Mutating a minibinder against a Hymenobacter DUF5071 protein

The binder covers a mixed surface on its target, a DUF5071 domain-containing protein from Hymenobacter. A loop bearing polar and hydrophobic side chains lies on one side, helices offering isoleucines and a tyrosine occupy the middle, and several glutamates lie beyond. The 64-residue binder meets this surface with a strand, two helices and their loops. All structures and binding changes described here are computed, and none has been measured.

Target sequence: MRTLTHLLESIEHSFTAEQERKALQLFDALSEAQIEELTSTQYVKSWQAGLVMRHLPVSRLVPYAAPLLVHLQDLNWPAAPYVADVLVAMGAPIVPALRRVFATDPNDGIWIINLIYNVIQRWEAPLARLLEAELIGYVRYAAPEGESIAALEALQRLLPTEEHRQLYDFLREAYEHNAALLGELREAFDCE

Starting binder: MRRESFDIYPPNGRDEPALRIPRSLYREVLFLVFRYFRRNSLPRRSPSFFFLLQLRLYFAIRRR

In silico complex, binder last:
């Protein structure tokens, strides 16, 4: 019997592109239970799991969008770069899961920043616009870790210049007693 | 619920034991790397972004 962990360990750093491609074909037959395991947070530290997830058809991974979003809580996790690519490729089907994260976990600003920069900002404007309301909500939250600044950056290509400027002015005023956040806000937009 | 510390891997390290870095320092370095990519018009999706992040975090810890 071959466990998912055992299968993953068969992929080696030294593989040529051809060896890698052949090894990845062995994962085409994973069961749905094995896909659920593969996409779980058990494997955030497995670059092989990331590589396999990027190889598989995105349609097989869509049901597991929620645990995949958790993979971006720490961008140093070996699977994170691969999962970021997967989430970008999925597109609109992951929007409900993204909305849930934005609505139910506002205390994790770094996770929100990572999702904005590594997923939403990598989408074309029509797709990114599906999150416009949530991004505006984060700007108006005036959050303390920089997620509001990341949200404002993501809105720049989505909103008319006047509306964007009004949100910028709101944050500048909200941060008036926080020199570090004001500095970061100005640096993000190069406004004087 | 939110993470108060983050994993750090050495440059070119495999699955070596991770060092931990405090949330505030991780956040500071994360924004420096984003700023670098924005100012140089570099795509944020590439392995070079994640590699640079790990490298900068590793040296931030090593300066201590």
């Amino acid at each position: 019997m071959r466990t998912l962990t055992h299968l993953l360990e068969s992929i080696e750093h030294s593989f040529t592109a051809e060896q890698e491609r052949k090894a990845l074909q062995l994962f085409d037959a994973l069961s749905e239970a094995q896909i659920e395991e593969l996409t779980s947070t058990q494997y955030v530290k497995s670059w092989q799991a990331g590589l396999v997830m990027r190889h598989l058809p995105v349609s097989r991974l869509v049901p597991y969008a929620a645990p995949l979003l958790v993979h971006l809580q720490d961008l140093n996790w070996p699977a994170a770069p691969y999962v970021a690519d997967v989430l970008v490729a999925m597109g609109a089907p992951i929007v409900p899961a993204l909305r849930r994260v934005f609505a139910t976990d506002p205390n994790d600003g770094i996770w929100i920043i990572n999702l904005i920069y590594n997923v939403i900002q990598r989408w074309e404007a029509p797709l990114a616009r599906l999150l416009e309301a949530e991004l505006i909500g984060y700007v108006r939250y005036a959050a303390p870790e920089g997620e509001s600044i990341a949200a404002l950056e993501a809105l720049q290509r989505l909103l008319p210049t006047e509306e964007h400027r009004q949100l910028y002015d709101f944050l500048r005023e909200a941060y008036e007693h926080n020199a570090a956040l004001l500095g970061e806000l100005r640096e993000a937009f190069d406004c004087e | 619920m939110r993470r108060e510390s983050f994993d750090i891997y050495p440059p070119n390290g495999r699955d070596e034991p991770a060092l931990r870095i405090p949330r505030s320092l991780y956040r500071e370095v994360l924004f420096l790397v984003f700023r670098y990519f924005r100012r140089n018009s570099l795509p944020r999706r590439s392995p070079s972004f994640f590699f640079l992040l790990q490298l900068r975090l590793y040296f931030a810890i090593r300066r201590r």

The first variant combines F31→R and F34→L in the binder's first helix. F31 rests against target I113, Y117 and G146, and F34 against Y117. Modelled in complex with the target, the variant is seemingly a stronger binder. R31 reaches toward the acidic region, forming a salt bridge with target E187, lying against E184 and hydrogen bonding to the backbone of A180, while L34 stays on Y117. Charge pairing may help, but the mutations' effects cannot be separated. Both are carried forward.

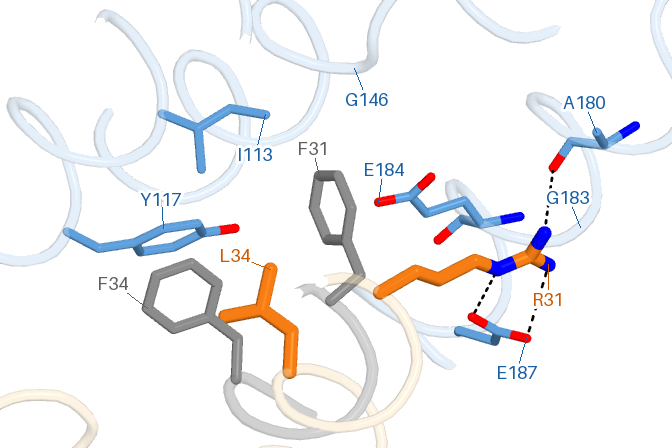
F31→R and F34→L near target I113, Y117, E184 and E187, with old side chains gray, new ones orange and target residues blue. Each close-up shows one of several predicted models, with close polar atoms joined by dashes; a bond that most other predictions lack is treated as absent in the text.

R45→D reverses the charge of a binder loop residue that touches target R122. The variant is predicted to perform like the best design so far, and R45 stays. D45 finds no lasting partner, so the seemingly attractive pairing with R122 goes unrealized.

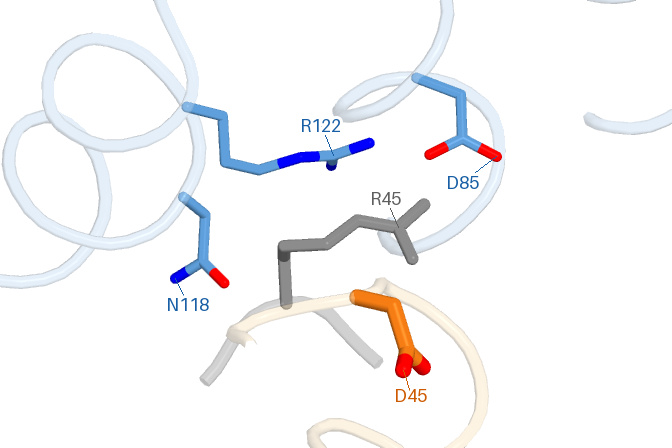
R45→D with target D85, N118 and R122.

R27→Q alters a first-helix arginine that touches target I110 and E145, hydrogen bonds to the E145 backbone and pairs with E184. By prediction, it binds about equally well, and it is not adopted. Q27 still touches I110 and hydrogen bonds to E145. Binder R31 and R38 now pair with E184, although R31 leaves E187. Neighboring arginines can apparently cover for the missing charge.

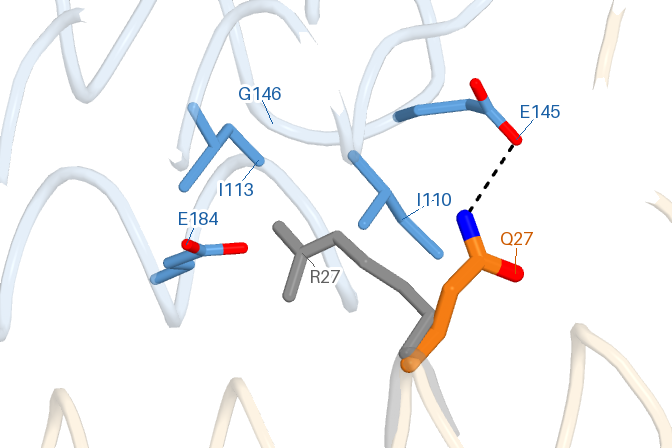
R27→Q with target I110, E145 and E184.

Y26→H and R38→A come together in the same helix. Y26 touches target I110 and hydrogen bonds to the L75 backbone; R38 bonds to target Y117, pairs with E153 and touches A188. In silico, affinity declines relative to the best design so far, and both are dropped. H26 only grazes target N76 and I110, and A38 has no steady contact. Either shortened side chain could be responsible.

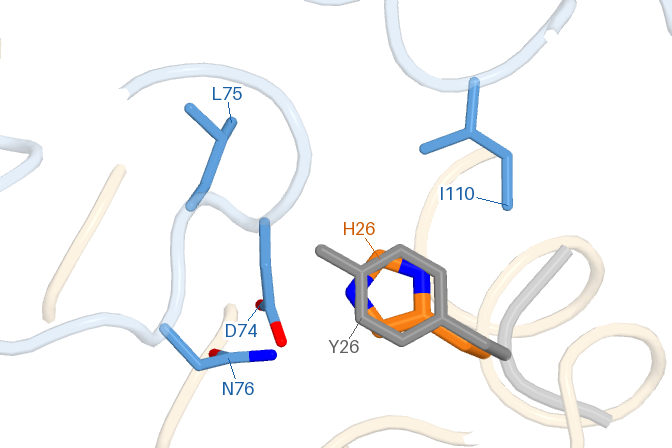
Y26→H with target D74, L75, N76 and I110.

R38→M by itself replaces the arginine that reaches target Y117, E153 and A188. The binder is expected to match the best design so far in affinity, and R38 remains. M38 merely brushes E153, so the salt bridge looks dispensable. This casts suspicion on Y26→H in the preceding pair, though alanine may be less tolerable than methionine.

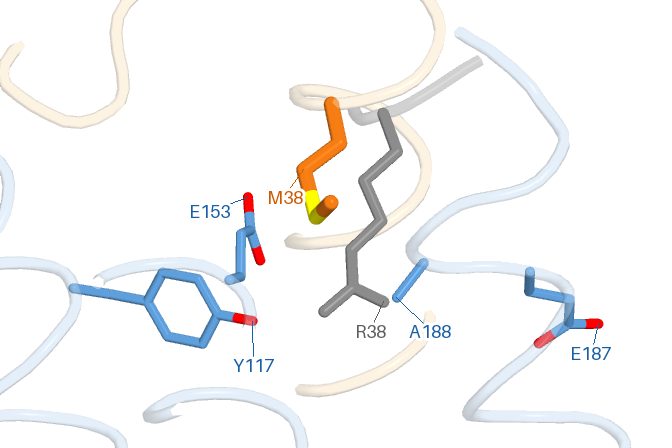
R38→M with target Y117, E153, E187 and A188.

P43→R changes a proline in the loop between the binder's helices, with no steady target contact. In the modelled complex, the variant appears to bind more strongly and becomes the best design so far. R43 also lacks a steady partner, so direct contacts do not explain the gain. Removing proline's backbone constraint may let the loop settle differently.

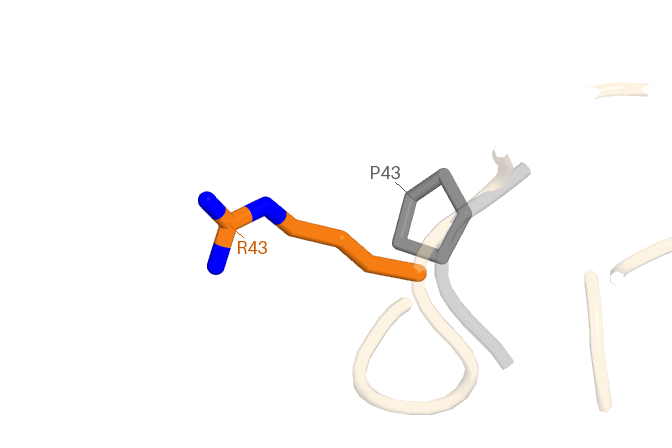
P43→R, with no target residue close enough to be drawn.

R27→H is paired with L34→M. Here binder R27 touches target I110 and I113 and bonds to E184 and the E145 backbone, while L34 rests on Y117. The variant is predicted to fall far below the best design so far and is discarded. H27 keeps I110 and the backbone bond but loses I113 and E184; M34 still meets Y117. Binder R44 also leaves target Y117 and E153. Since glutamine was tolerated at 27, lost charge alone is an unlikely explanation. Side-chain shape at either position may matter.

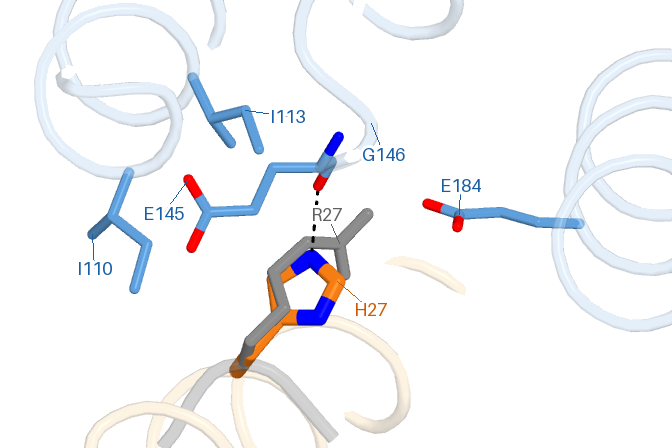
R27→H with target I110, I113, E145 and E184.

R2→W alters a residue near the binder's amino terminus that lies against target N107. The model suggests poorer binding, so R2 stays. W2 makes only glancing contact with target N107, D108 and E145. A bulky aromatic ring probably suits this polar, acidic patch less well than a flexible, positive side chain.

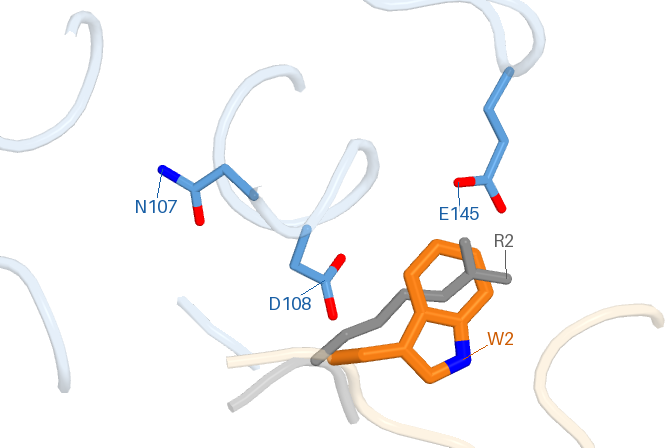
R2→W with target N107, D108 and E145.

L34→K puts a charge where the binder's leucine rests on target Y117. Computed affinity falls, and the leucine is retained. K34 touches and hydrogen bonds to Y117 and pairs with target E153, but binder R38 loses its bonds to those same residues. The lysine seems to take over a neighbor's partners, with little net benefit to offset the loss of leucine's hydrophobic shape.

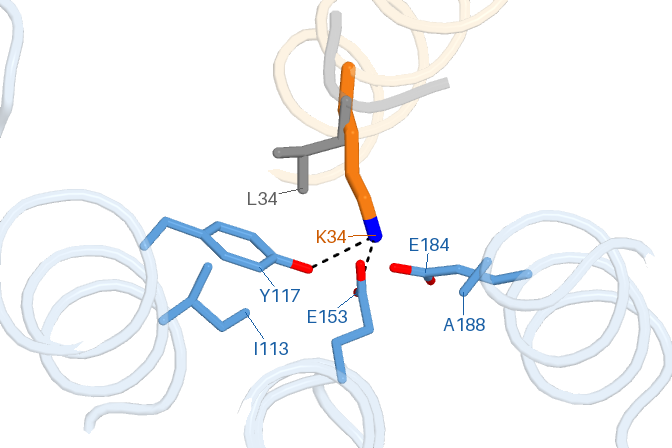
L34→K with target I113, Y117 and E153.

L57→Q changes a second-helix residue that only grazes target N76. The binder is expected to lose affinity, and the mutation is set aside. Q57 has no steady contact, binder D7 loses a backbone bond to target D74, and binder R44 leaves target Y117 and E153. Such scattered changes suggest that the leucine helps maintain the binder's shape or placement.

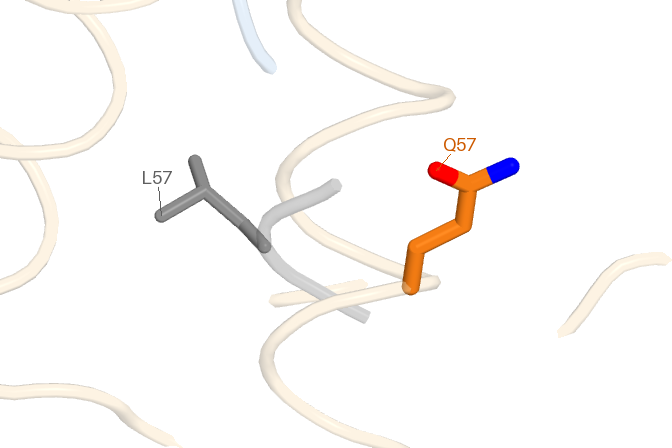
L57→Q, with the old binder laid onto the new pose and no target residue close enough to be drawn.

F50→L alters a second-helix ring that contacts target L75, A80, P81, A84 and N118. Modelled with the target, this is seemingly a weaker binder, so F50 stays. L50 reaches only L75 and P81. Leucine preserves hydrophobic character but probably fills too little of this broad patch.

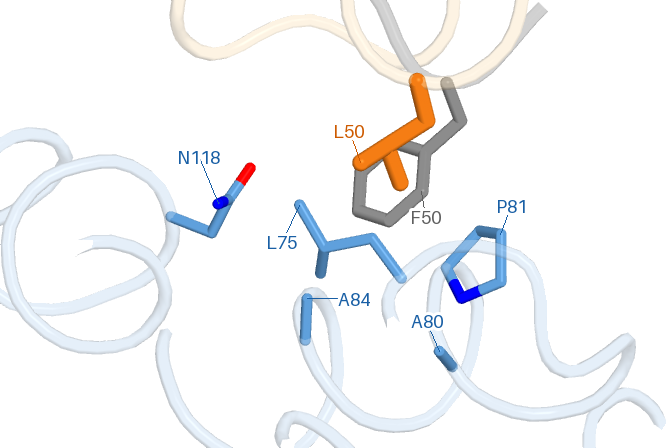
F50→L with target L75, A80, P81, A84 and N118.

Q54→R lengthens a side chain on the same helix that lightly touches target N76. Its predicted performance equals that of the best design so far, which is unchanged. R54 lies against target N76 and P81 and hydrogen bonds to the W77 backbone. The position evidently accommodates a longer polar residue, although added contacts need not add affinity.

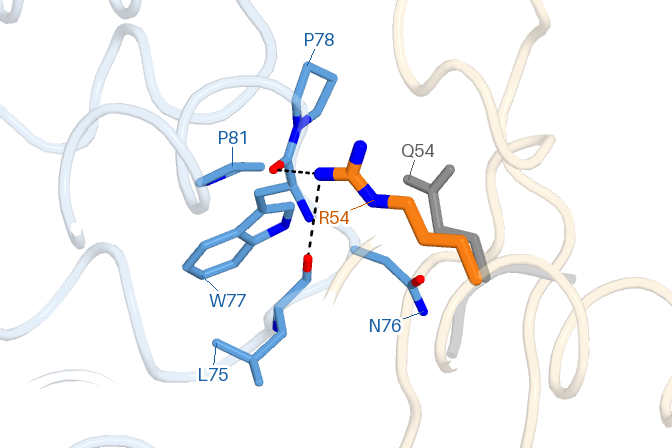
Q54→R with target N76, W77 and P81.

S48→W places a large ring at a second-helix position with no steady target contact. The variant is predicted to bind better and is carried forward. W48 has no steady contact either, but the interface shifts. Binder R3 pairs with target D74, binder L30 meets target I110, and binder Y26 trades its bond to the target L75 backbone for one to N76. Binder D7 loses its salt bridge with target K45. Any benefit is presumably indirect, perhaps through how the helices sit.

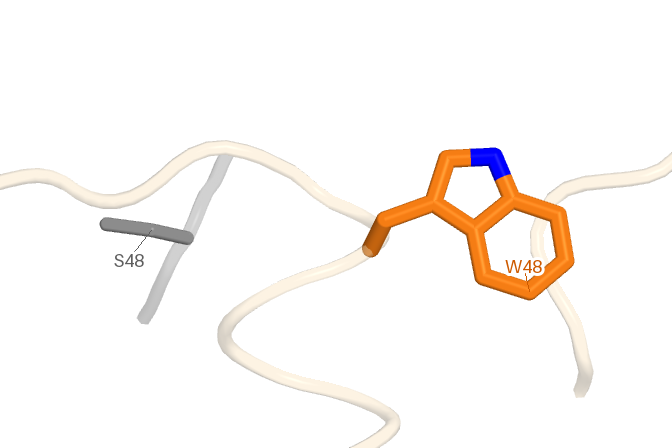
S48→W, with the old binder laid onto the new pose and no target residue close enough to be drawn.

Q54→L replaces a binder glutamine that now hydrogen bonds to target N76. In silico, affinity drops sharply, and the mutation is rejected. L54 has no steady contact, binder Y26 also loses its bond to N76, and binder R3 loses its pairing with target D74. Together with the earlier tolerance of arginine, this suggests that position 54 needs a polar group able to hydrogen bond to this loop.

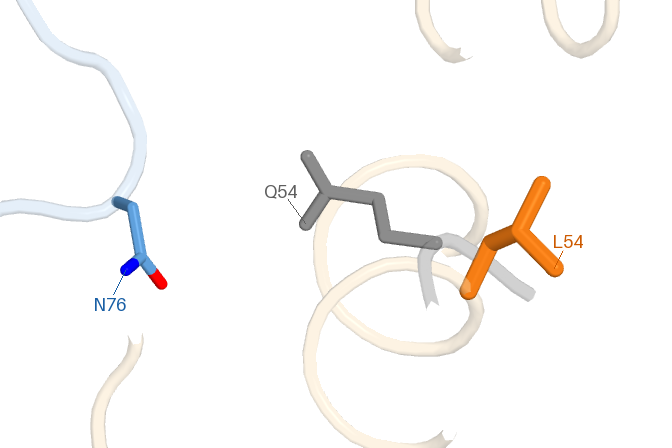
Q54→L with target N76.

L34→V shortens the binder side chain resting on target Y117. A loss of affinity is expected, and L34 remains. V34 still touches Y117, but binder L30 leaves target I113, and binder R43 loses a hydrogen bond it has acquired to the target Q121 backbone. Valine branches close to the backbone and favors helices less than leucine, which may disturb the surrounding fit.

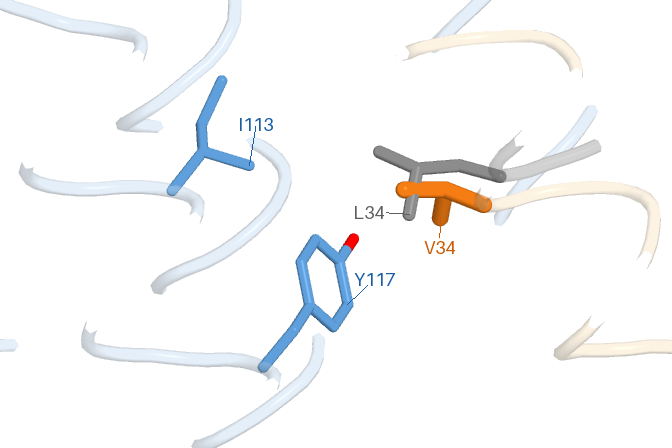
L34→V with target I113 and Y117.

The best design overall carries F31→R, F34→L, P43→R and S48→W. It is predicted to bind far better than the starting binder, with a confidently modelled interface.

Final binder: MRRESFDIYPPNGRDEPALRIPRSLYREVLRLVLRYFRRNSLRRRSPWFFFLLQLRLYFAIRRR

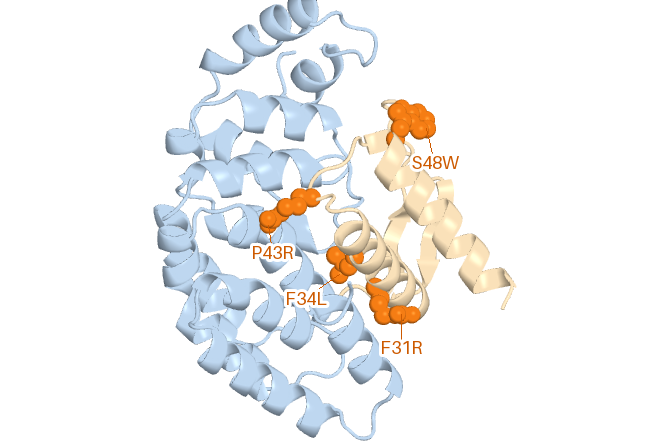
The final complex, with the target pale blue, the binder pale orange and side chains that differ from the start shown as orange spheres.

Against this target, the predictions favor hydrophobic contact in the middle of the interface and polar partners on either side. Binder L30 covers target I110 and I113, and L34 covers Y117; leucine fares better at 34 than lysine or valine. At the target loop around D74 and N76, binder R3 supplies a salt bridge, while Y26 and Q54 supply hydrogen bonds. Position 54 tolerates arginine, but leucine there is strongly disfavored. Binder arginines at 2, 23, 27, 31, 35 and 38 face target D108, E145, E153, E184 and E187, although glutamine at 27 or methionine at 38 is individually tolerated.

The predictions also favor keeping phenylalanine at binder position 50 and leucine at 57, and adopting arginine at 43 and tryptophan at 48, even though their benefit is not always visible as direct contact. They argue against tryptophan at 2, against histidine at 26 paired with alanine at 38, and strongly against histidine at 27 paired with methionine at 34.